Biochemist: The target is a 3-hydroxyacyl-CoA dehydrogenase family protein.

Target sequence: MHELKRVMVVGAGTMGSQIALQTALSGRYGVTLVDTVAGQLDKARAQNQKLLDRSVEKARLTNEQAEQALRRIDHSSDLPESASNADLVIEAVIENIDAKRSVFEELGKHARPDAVLASNSSTIAISRLADITGKPERCCNMHFFHPVTVMQLCEVVRGPKTSDDTVQTAMEFVRSIDRTPVLLKKEIWGFIVNRILFAASEEAMRLLEGGYASAEDIDIAVQKGLNWPMGPFHLLDFSGLDVFYGAMQDRHRLGEGGEAPEVLRRLVEEGRLGRKTGKGFFDYD

Starting minibinder: MSYFFYVLSFFFFYAILAKQFPDWSEDELFQATEQFFDYMKEKGHELDDDEATTEELMDEFIEMKR

Backbone model:
């Protein structure tokens, strides 16, 4: 990656701090971690130091590797200056369209013309952010999975205006930081992993509603037949039925799928939201 | 926090426990993974807070299960 020397990460929350650390651990890039809240930058530095100390303790890194990684990360609250020096930007602020659009507007003003502008969003496709930059051909999603330093996968998503060069640069960057990129050639709600998990849970509920099997037996079938660590109904109870229901309503509103199964809507209306309420598809009290 | 984040975290911790306790049954691994999430909640820790603390709590949990 001769062309890329400095990477900016915007947002010093859990994902942003980890993306910055994984990038720095490659040894290939200077990294600038940007947040408007100085306390958040201090927290990110402390969290990354603690993670590196544990990695050294477990012999995953030498002390020298850990020290060098930290030295590669500059912390800043100055987005305009940091953006002007970056060859690639990864936005990882809160999952809110207005917050992310505000960041991408600033990137349009201050980033280099040829910089790649990526979003780590799992729910907001780059087409909703790219045009405000004035350089939509340089924009894509780079969706990392938590914990970033452990989970190998990064979904690289081509937006409708994203250039081939942007895609190639993003794919090569992800490999260069020892993560595994996969390419989505075009946007879709849920990308790959989340869409497959969502579809499996929805189908499980359709089987239940149709009277084909009990929730318990469907979970057993998935666990024993597919080697899943947990069946879809226990996963729904663990995650929260209201959370899944809300996601289905959002998908329907976007025209990406139908309404939620009746069984889900009924349980949510009854206040049976999963483990957090002591009952969902199953009882936990 | 999203449904997807929580589901993927469950699979991740399940895989860790499976490596640490290779002789445990699937039911034991399932139950222990659920218990680890309860343990984090008991400690006042959220999944998206501090990865290093999550790892410390997992190490403590593994030690408790030995």
């Amino acid at each position: 990656m001769h062309e890329l020397k400095r990477v900016m990460v915007v947002g010093a929350g859990t994902m942003g701090s980890q993306i910055a650390l994984q990038t720095a651990l490659s040894g290939r890039y200077g990294v600038t971690l940007v947040d408007t809240v100085a306390g958040q930058l201090d927290k990110a530095r402390a969290q990354n130091q603690k993670l590196l100390d544990r990695s050294v303790e477990k012999a995953r890194l030498t002390n020298e590797q850990a020290e060098q990684a930290l030295r590669r990360i500059d912390h800043s609250s100055d987005l305009p200056e940091s953006a002007s020096n970056a060859d690639l930007v990864i936005e990882a602020v809160i999952e809110n369209i207005d917050a992310k659009r505000s960041v991408f507007e600033e990137l349009g003003k201050h980033a280099r013309p040829d910089a790649v502008l990526a979003s780590n969003s799992s729910t907001i496709a780059i087409s909703r952010l790219a045009d405000i930059t004035g350089k939509p051909e340089r924009c894509c999603n780079m969706h990392f999975f938590h914990p970033v330093t452990v989970m190998q996968l990064c979904e690289v998503v081509r937006g409708p205006k994203t250039s081939d060069d942007t895609v190639q640069t993003a794919m090569e960057f992800v490999r260069s930081i020892d993560r595994t990129p996969v390419l989505l050639k075009k946007e879709i709600w849920g990308f790959i992993v989340n869409r497959i998990l969502f579809a499996a849970s929805e189908e499980a509920m359709r089987l239940l509603e149709g009277g084909y099997a009990s929730a318990e037996d469907i979970d057993i079938a998935v666990q024993k037949g597919l080697n899943w660590p947990m069946g879809p109904f226990h996963l729904l109870d663990f995650s929260g039925l209201d959370v899944f229901y809300g996601a289905m309503q959002d998908r329907h509103r976007l025209g990406e799928g139908g309404e939620a199964p009746e069984v889900l809507r009924r349980l949510v209306e009854e206040g049976r939201l999963g483990r957090k309420t002591g009952k969902g598809f199953f009882d936990y009290d | 926090m999203s449904y997807f984040f929580y589901v993927l975290s469950f699979f991740f911790f399940y895989a860790i426990l499976a490596k640490q306790f290779p002789d445990w049954s699937e039911d034991e691994l399932f139950q222990a993974t659920e218990q680890f999430f309860d343990y984090m909640k008991e400690k006042g820790h959220e999944l998206d807070d501090d990865e290093a603390t999550t790892e410390e709590l997992m190490d403590e949990f593994i030690e408790m299960k030995r």

Structural biologist: Every structure and outcome here is a computed prediction, with no binding measurements behind it.

Biochemist: What does F30E do in the binder's second helix?

Structural biologist: It ranks better and becomes the parent sequence, the one we build on. Phenylalanine lies against the target's M230 and H234; glutamate keeps the M230 contact and hydrogen-bonds to target Q223, suggesting that a polar side chain suits this spot. Binder Y3 also gains contact with target L197.

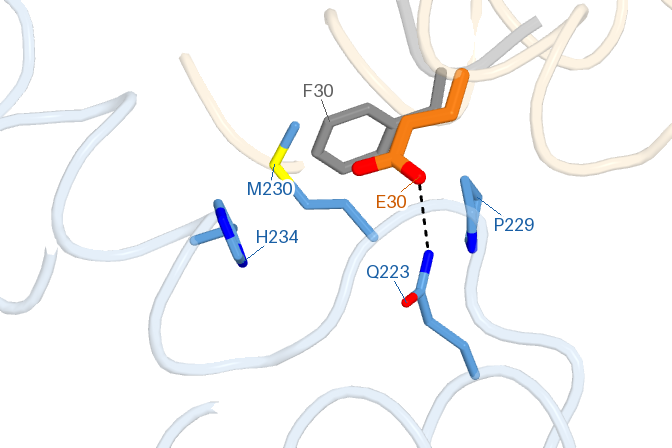
F30E beside target Q223, P229, M230 and H234, with the old side chain gray, the new one orange and target residues blue. Only one of the repeated predictions is pictured each time, with dashes for its possible hydrogen bonds; the text goes by what most predictions agree on, which may be fewer bonds.

Biochemist: And D50K, in the loop before the third helix?

Structural biologist: That ranks far worse. The aspartate touches target Q47 and forms a salt bridge with target K50. The variant has no reliable predicted placement, but bringing two positive charges together is a plausible cause.

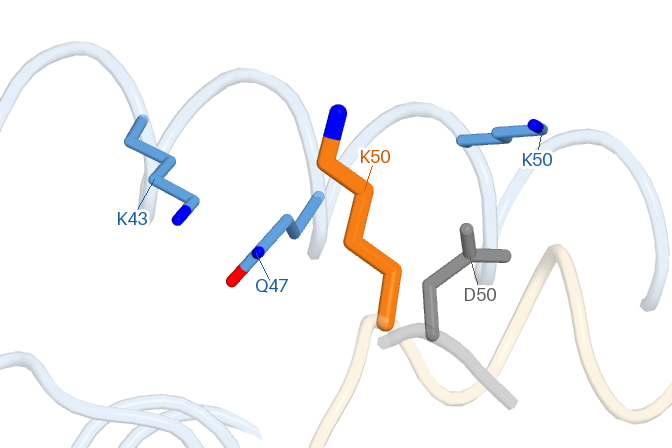
D50K with target K43, Q47 and K50.

Biochemist: How does L8I/E26Q fare, across the first two helices?

Structural biologist: The pair ranks better, and both are carried forward. Isoleucine meets target F145 just as leucine does. Glutamine trades a salt bridge with target K224 for hydrogen bonds to that lysine and to the backbone of target Q223 and W228. The visible change is at position 26, but neither substitution is tested alone, so I can't divide the credit.

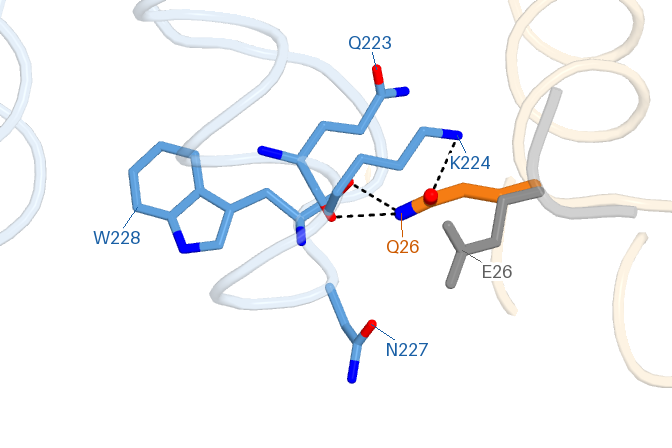
E26Q with target Q223, K224, N227 and W228.

Biochemist: What about D27Q, in the second helix?

Structural biologist: It ranks about the same, so the parent sequence stays. Aspartate pairs with target K224, whereas glutamine finds no lasting partner. That salt bridge appears dispensable.

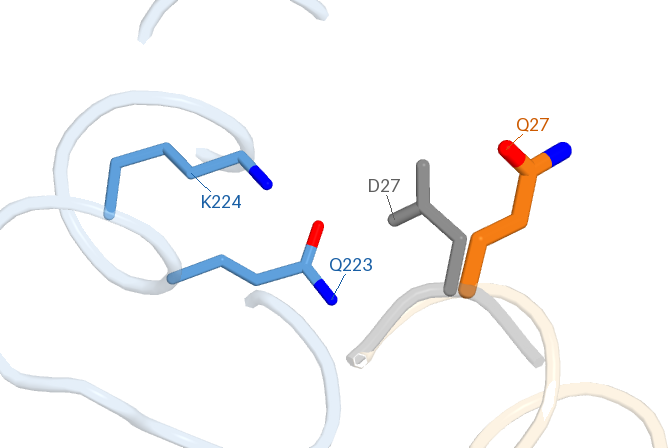
D27Q with target Q223 and K224.

Biochemist: Suppose the step is Y14F/E30R?

Structural biologist: The ranking hardly moves, and neither is kept. In the first helix, either ring rests on target P229, so the hydroxyl seems unnecessary. Arginine still touches target M230 but lacks the hydrogen bond to Q223, and binder E34 loses its salt bridge to target R275.

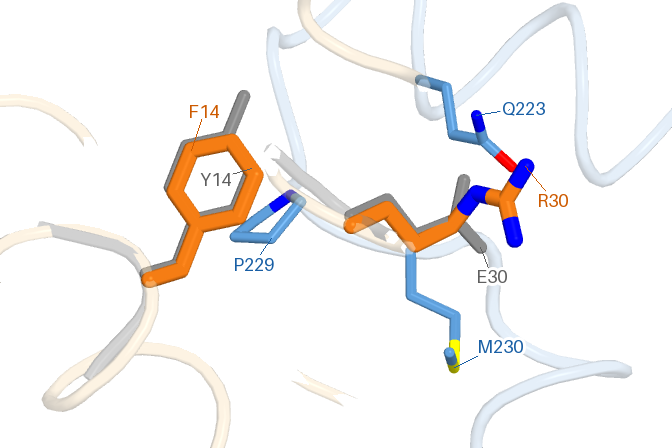
Y14F/E30R with target Q223, P229 and M230.

Biochemist: What happens with A52M, in the third helix?

Structural biologist: It ranks far worse. Alanine's methyl group sits against target K50 and L51. Methionine probably needs more room than is available, though the variant's placement is too uncertain to show that.

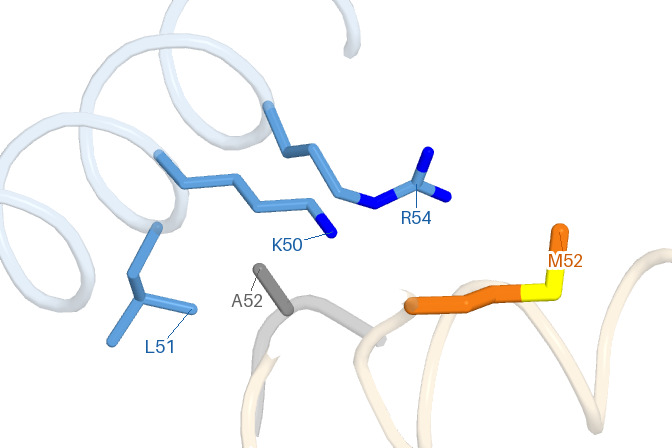
A52M laid onto the earlier design's pose, with target K50, L51 and R54.

Biochemist: And D59G, farther along that helix?

Structural biologist: This also ranks far worse. Glycine gives up salt bridges to target R54 and K58. Elsewhere, binder D50 loses contact with target Q47, and binder E56 its bridge to target K50. Removing the charge may be compounded by glycine's tendency to loosen a helix.

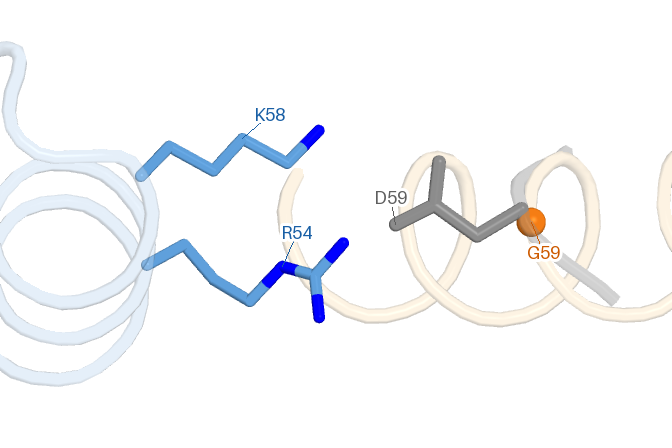
D59G with target R54 and K58.

Biochemist: Where does S2F/D50T land, with both substitutions in loops?

Structural biologist: It ranks far worse than the parent sequence. Either residue at position 2 only grazes target V243. Threonine keeps the contact with target Q47 but cannot form the salt bridge to target K50. Given D50K, I suspect the missing carboxylate, although this step doesn't isolate it.

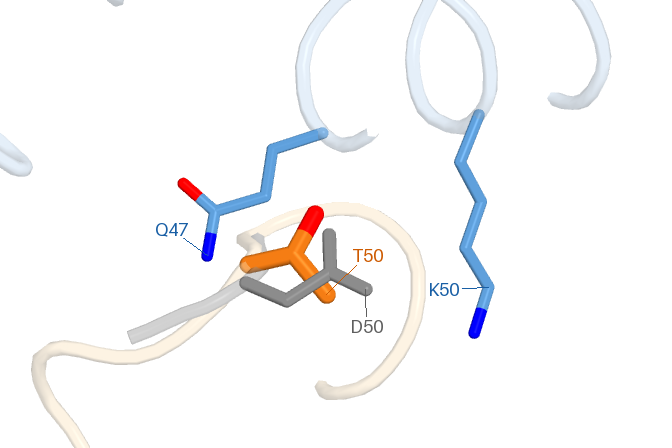
D50T with target Q47 and K50.

Biochemist: What comes of D38Y/E55W, in the second and third helices?

Structural biologist: The rank is essentially unchanged, and the pair is set aside. Tyrosine replaces a salt bridge to target R275 with a hydrogen bond. Tryptophan stays against target R54 but forfeits glutamate's bridges to R54 and R60. Binder T53 also loses its hydrogen bond to target K50, and binder D59 its bridge to target K58. The contacts don't explain why so much loss is tolerated.

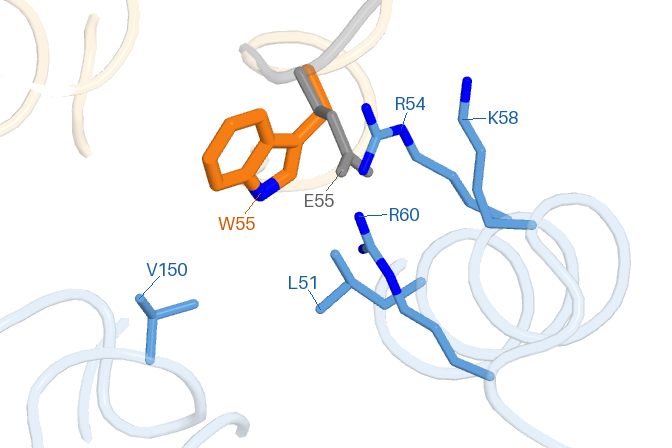
E55W with target L51, R54, K58, R60 and V150.

Biochemist: How about D27E?

Structural biologist: It comes out about level, so aspartate stays. The longer acid preserves the salt bridge to target K224. Together with D27Q, this suggests an undemanding position.

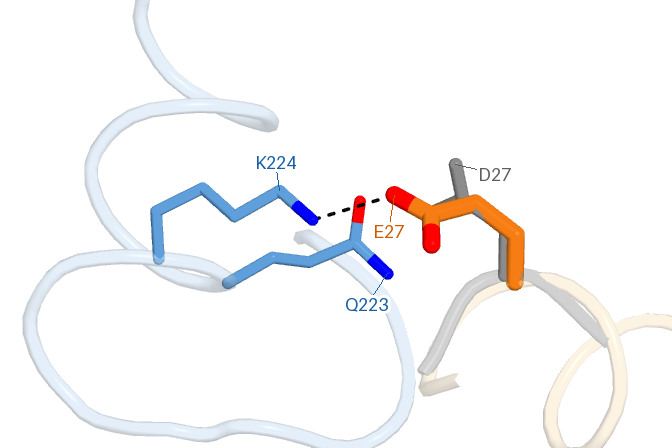
D27E with target Q223 and K224.

Biochemist: What does F12R do in the first helix?

Structural biologist: It ranks better and joins the parent sequence. Phenylalanine contacts target V150 and M151, while arginine lies against target P147. Perhaps its aliphatic stem supplies packing while its charged tip favors water. No new salt bridge appears, so the reason remains uncertain.

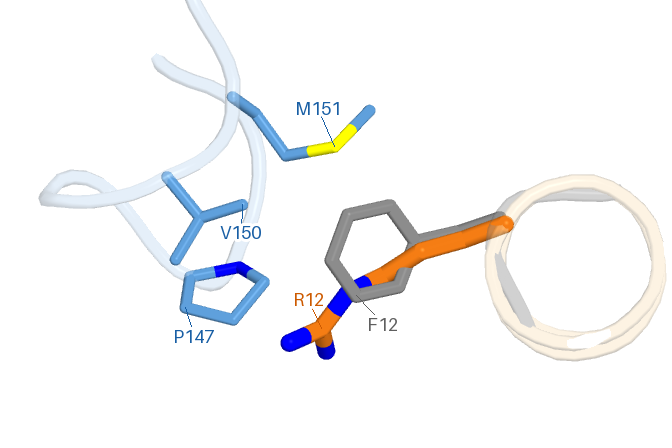
F12R with target P147, V150 and M151.

Biochemist: And E30K?

Structural biologist: The two rank about equally, and glutamate remains. Lysine touches target M230 without the hydrogen bond to Q223, as arginine does. The earlier gain therefore probably reflects replacing the ring with a flexible polar side chain, more than that bond or the sign of the charge.

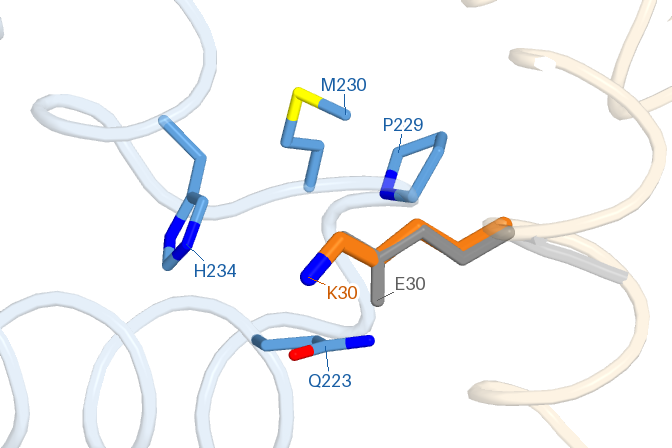
E30K with target Q223, P229, M230 and H234.

Biochemist: How does E56W compare, in the third helix?

Structural biologist: It makes little difference to the rank and isn't retained. Both side chains lean on target R54, although binder E55 stops packing against that arginine. The larger ring seems to offer no net benefit.

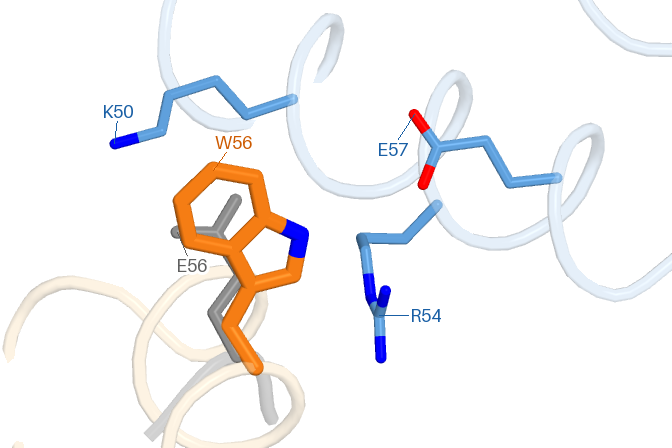
E56W with target K50, R54 and E57.

Biochemist: What about F37W, in the second helix?

Structural biologist: That is roughly a tie, so phenylalanine stays. Either ring meets target F238, and tryptophan reaches no new partner. Binder E55 again loses its packing against target R54.

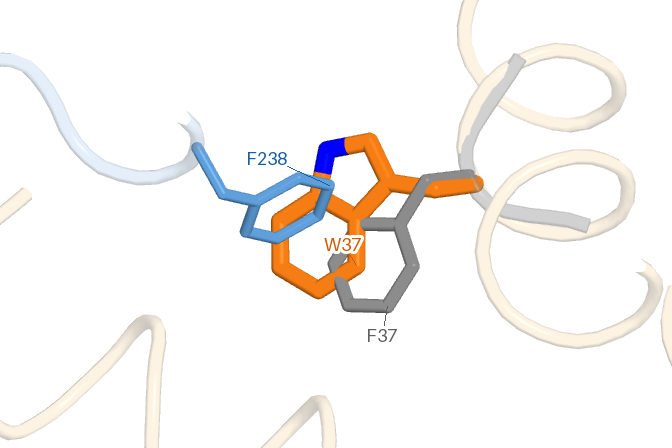
F37W with target F238.

Biochemist: And Y6V, in the first helix?

Structural biologist: Valine ranks better and is carried forward. It contacts target F238 and S239, as tyrosine does, while binder Q26 loses its packing against target Q223 and its hydrogen bond to the W228 backbone. A small hydrophobic group apparently suffices, but these contacts don't account for the improvement.

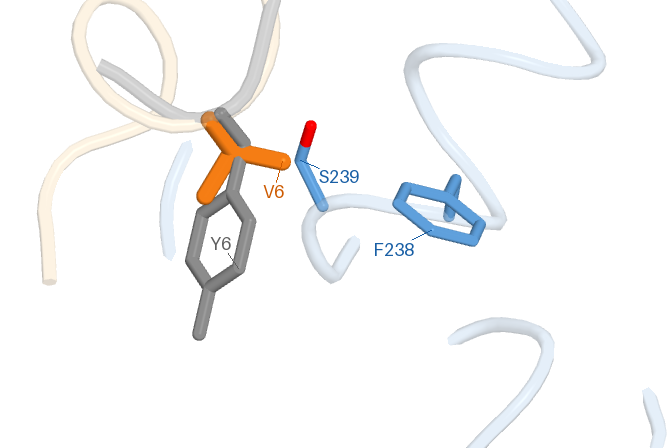
Y6V with target F238 and S239.

Biochemist: What happens next door with V7Y?

Structural biologist: That step ranks worse. Tyrosine keeps valine's contacts with target L197 and L235 and adds a hydrogen bond to S201. However, binder Y3 loses its own bond to that serine and its contact with target L197. The new ring seems to compete with Y3, a cost not offset by binder Q26 regaining its lost contacts.

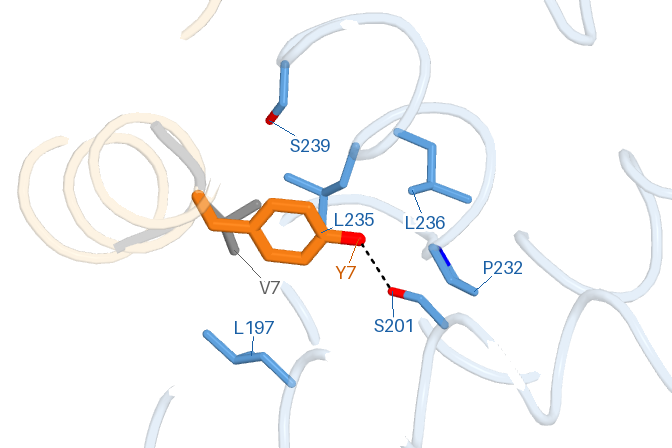
V7Y with target L197, S201, P232, L235, L236 and S239.

Biochemist: How does D59F fare?

Structural biologist: It ranks far worse, with no trustworthy placement on the target. Phenylalanine cannot reproduce aspartate's salt bridges to target R54 and K58. Since glycine also does badly here, the missing negative charge is a likelier shared cause than helix flexibility.

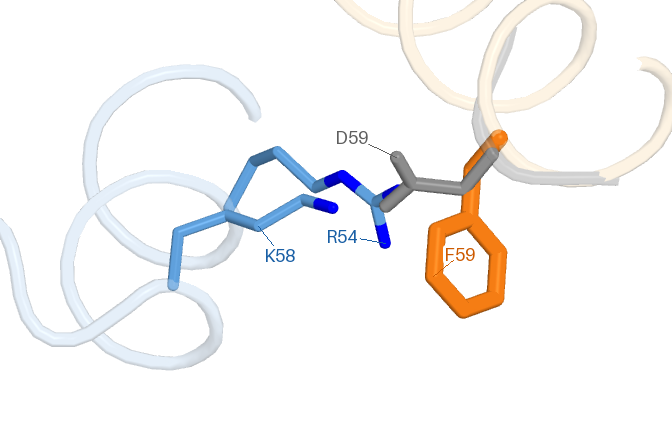
D59F with target R54 and K58.

Biochemist: Which design comes out best overall?

Structural biologist: The one carrying Y6V/L8I/F12R/E26Q/F30E. It ranks far better than the start, and its interface is predicted with confidence.

Its sequence is: MSYFFVVISFFRFYAILAKQFPDWSQDELEQATEQFFDYMKEKGHELDDDEATTEELMDEFIEMKR

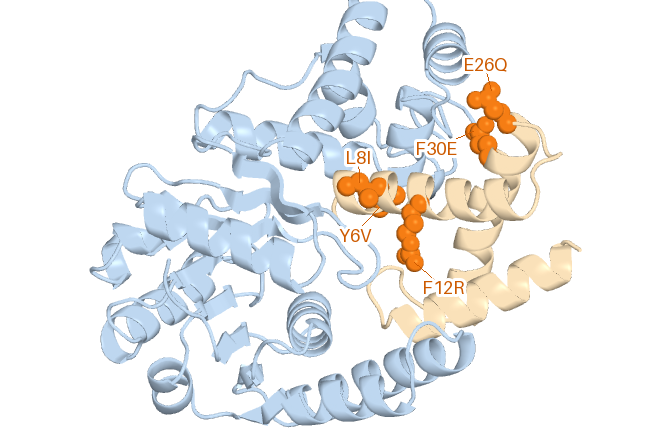
The whole final complex, with the target pale blue, the binder pale orange and side chains that differ from the start as orange spheres.

Biochemist: So what does this target want from a binder?

Structural biologist: The predictions favor a largely hydrophobic face on the first helix. Binder Y3, F4 and V7 cover the target's L197, F198, L235 and F244, with Y3 hydrogen-bonded to target S201. Binder F5 and I8 meet target H146 and F145, while binder F10, F11 and Y14 gather around target P229. Several of these are never varied, so their roles rest on modelled contacts alone. Valine is favored over tyrosine at positions 6 and 7, and arginine over phenylalanine at 12.

On the second helix, they favor a flexible polar residue at 30, beside target M230. Glutamine at 26, favored together with isoleucine at 8, hydrogen-bonds to target Q223 and K224. Binder positions 27, 37 and 38 tolerate the alternatives tried, as do 55 and 56 in the third helix.

The most sensitive positions face the target's basic stretch of K50, R54 and K58. There the predictions favor aspartate at binder positions 50 and 59 and a small side chain at 52, and they argue against removing either charge or adding bulk in place of that alanine.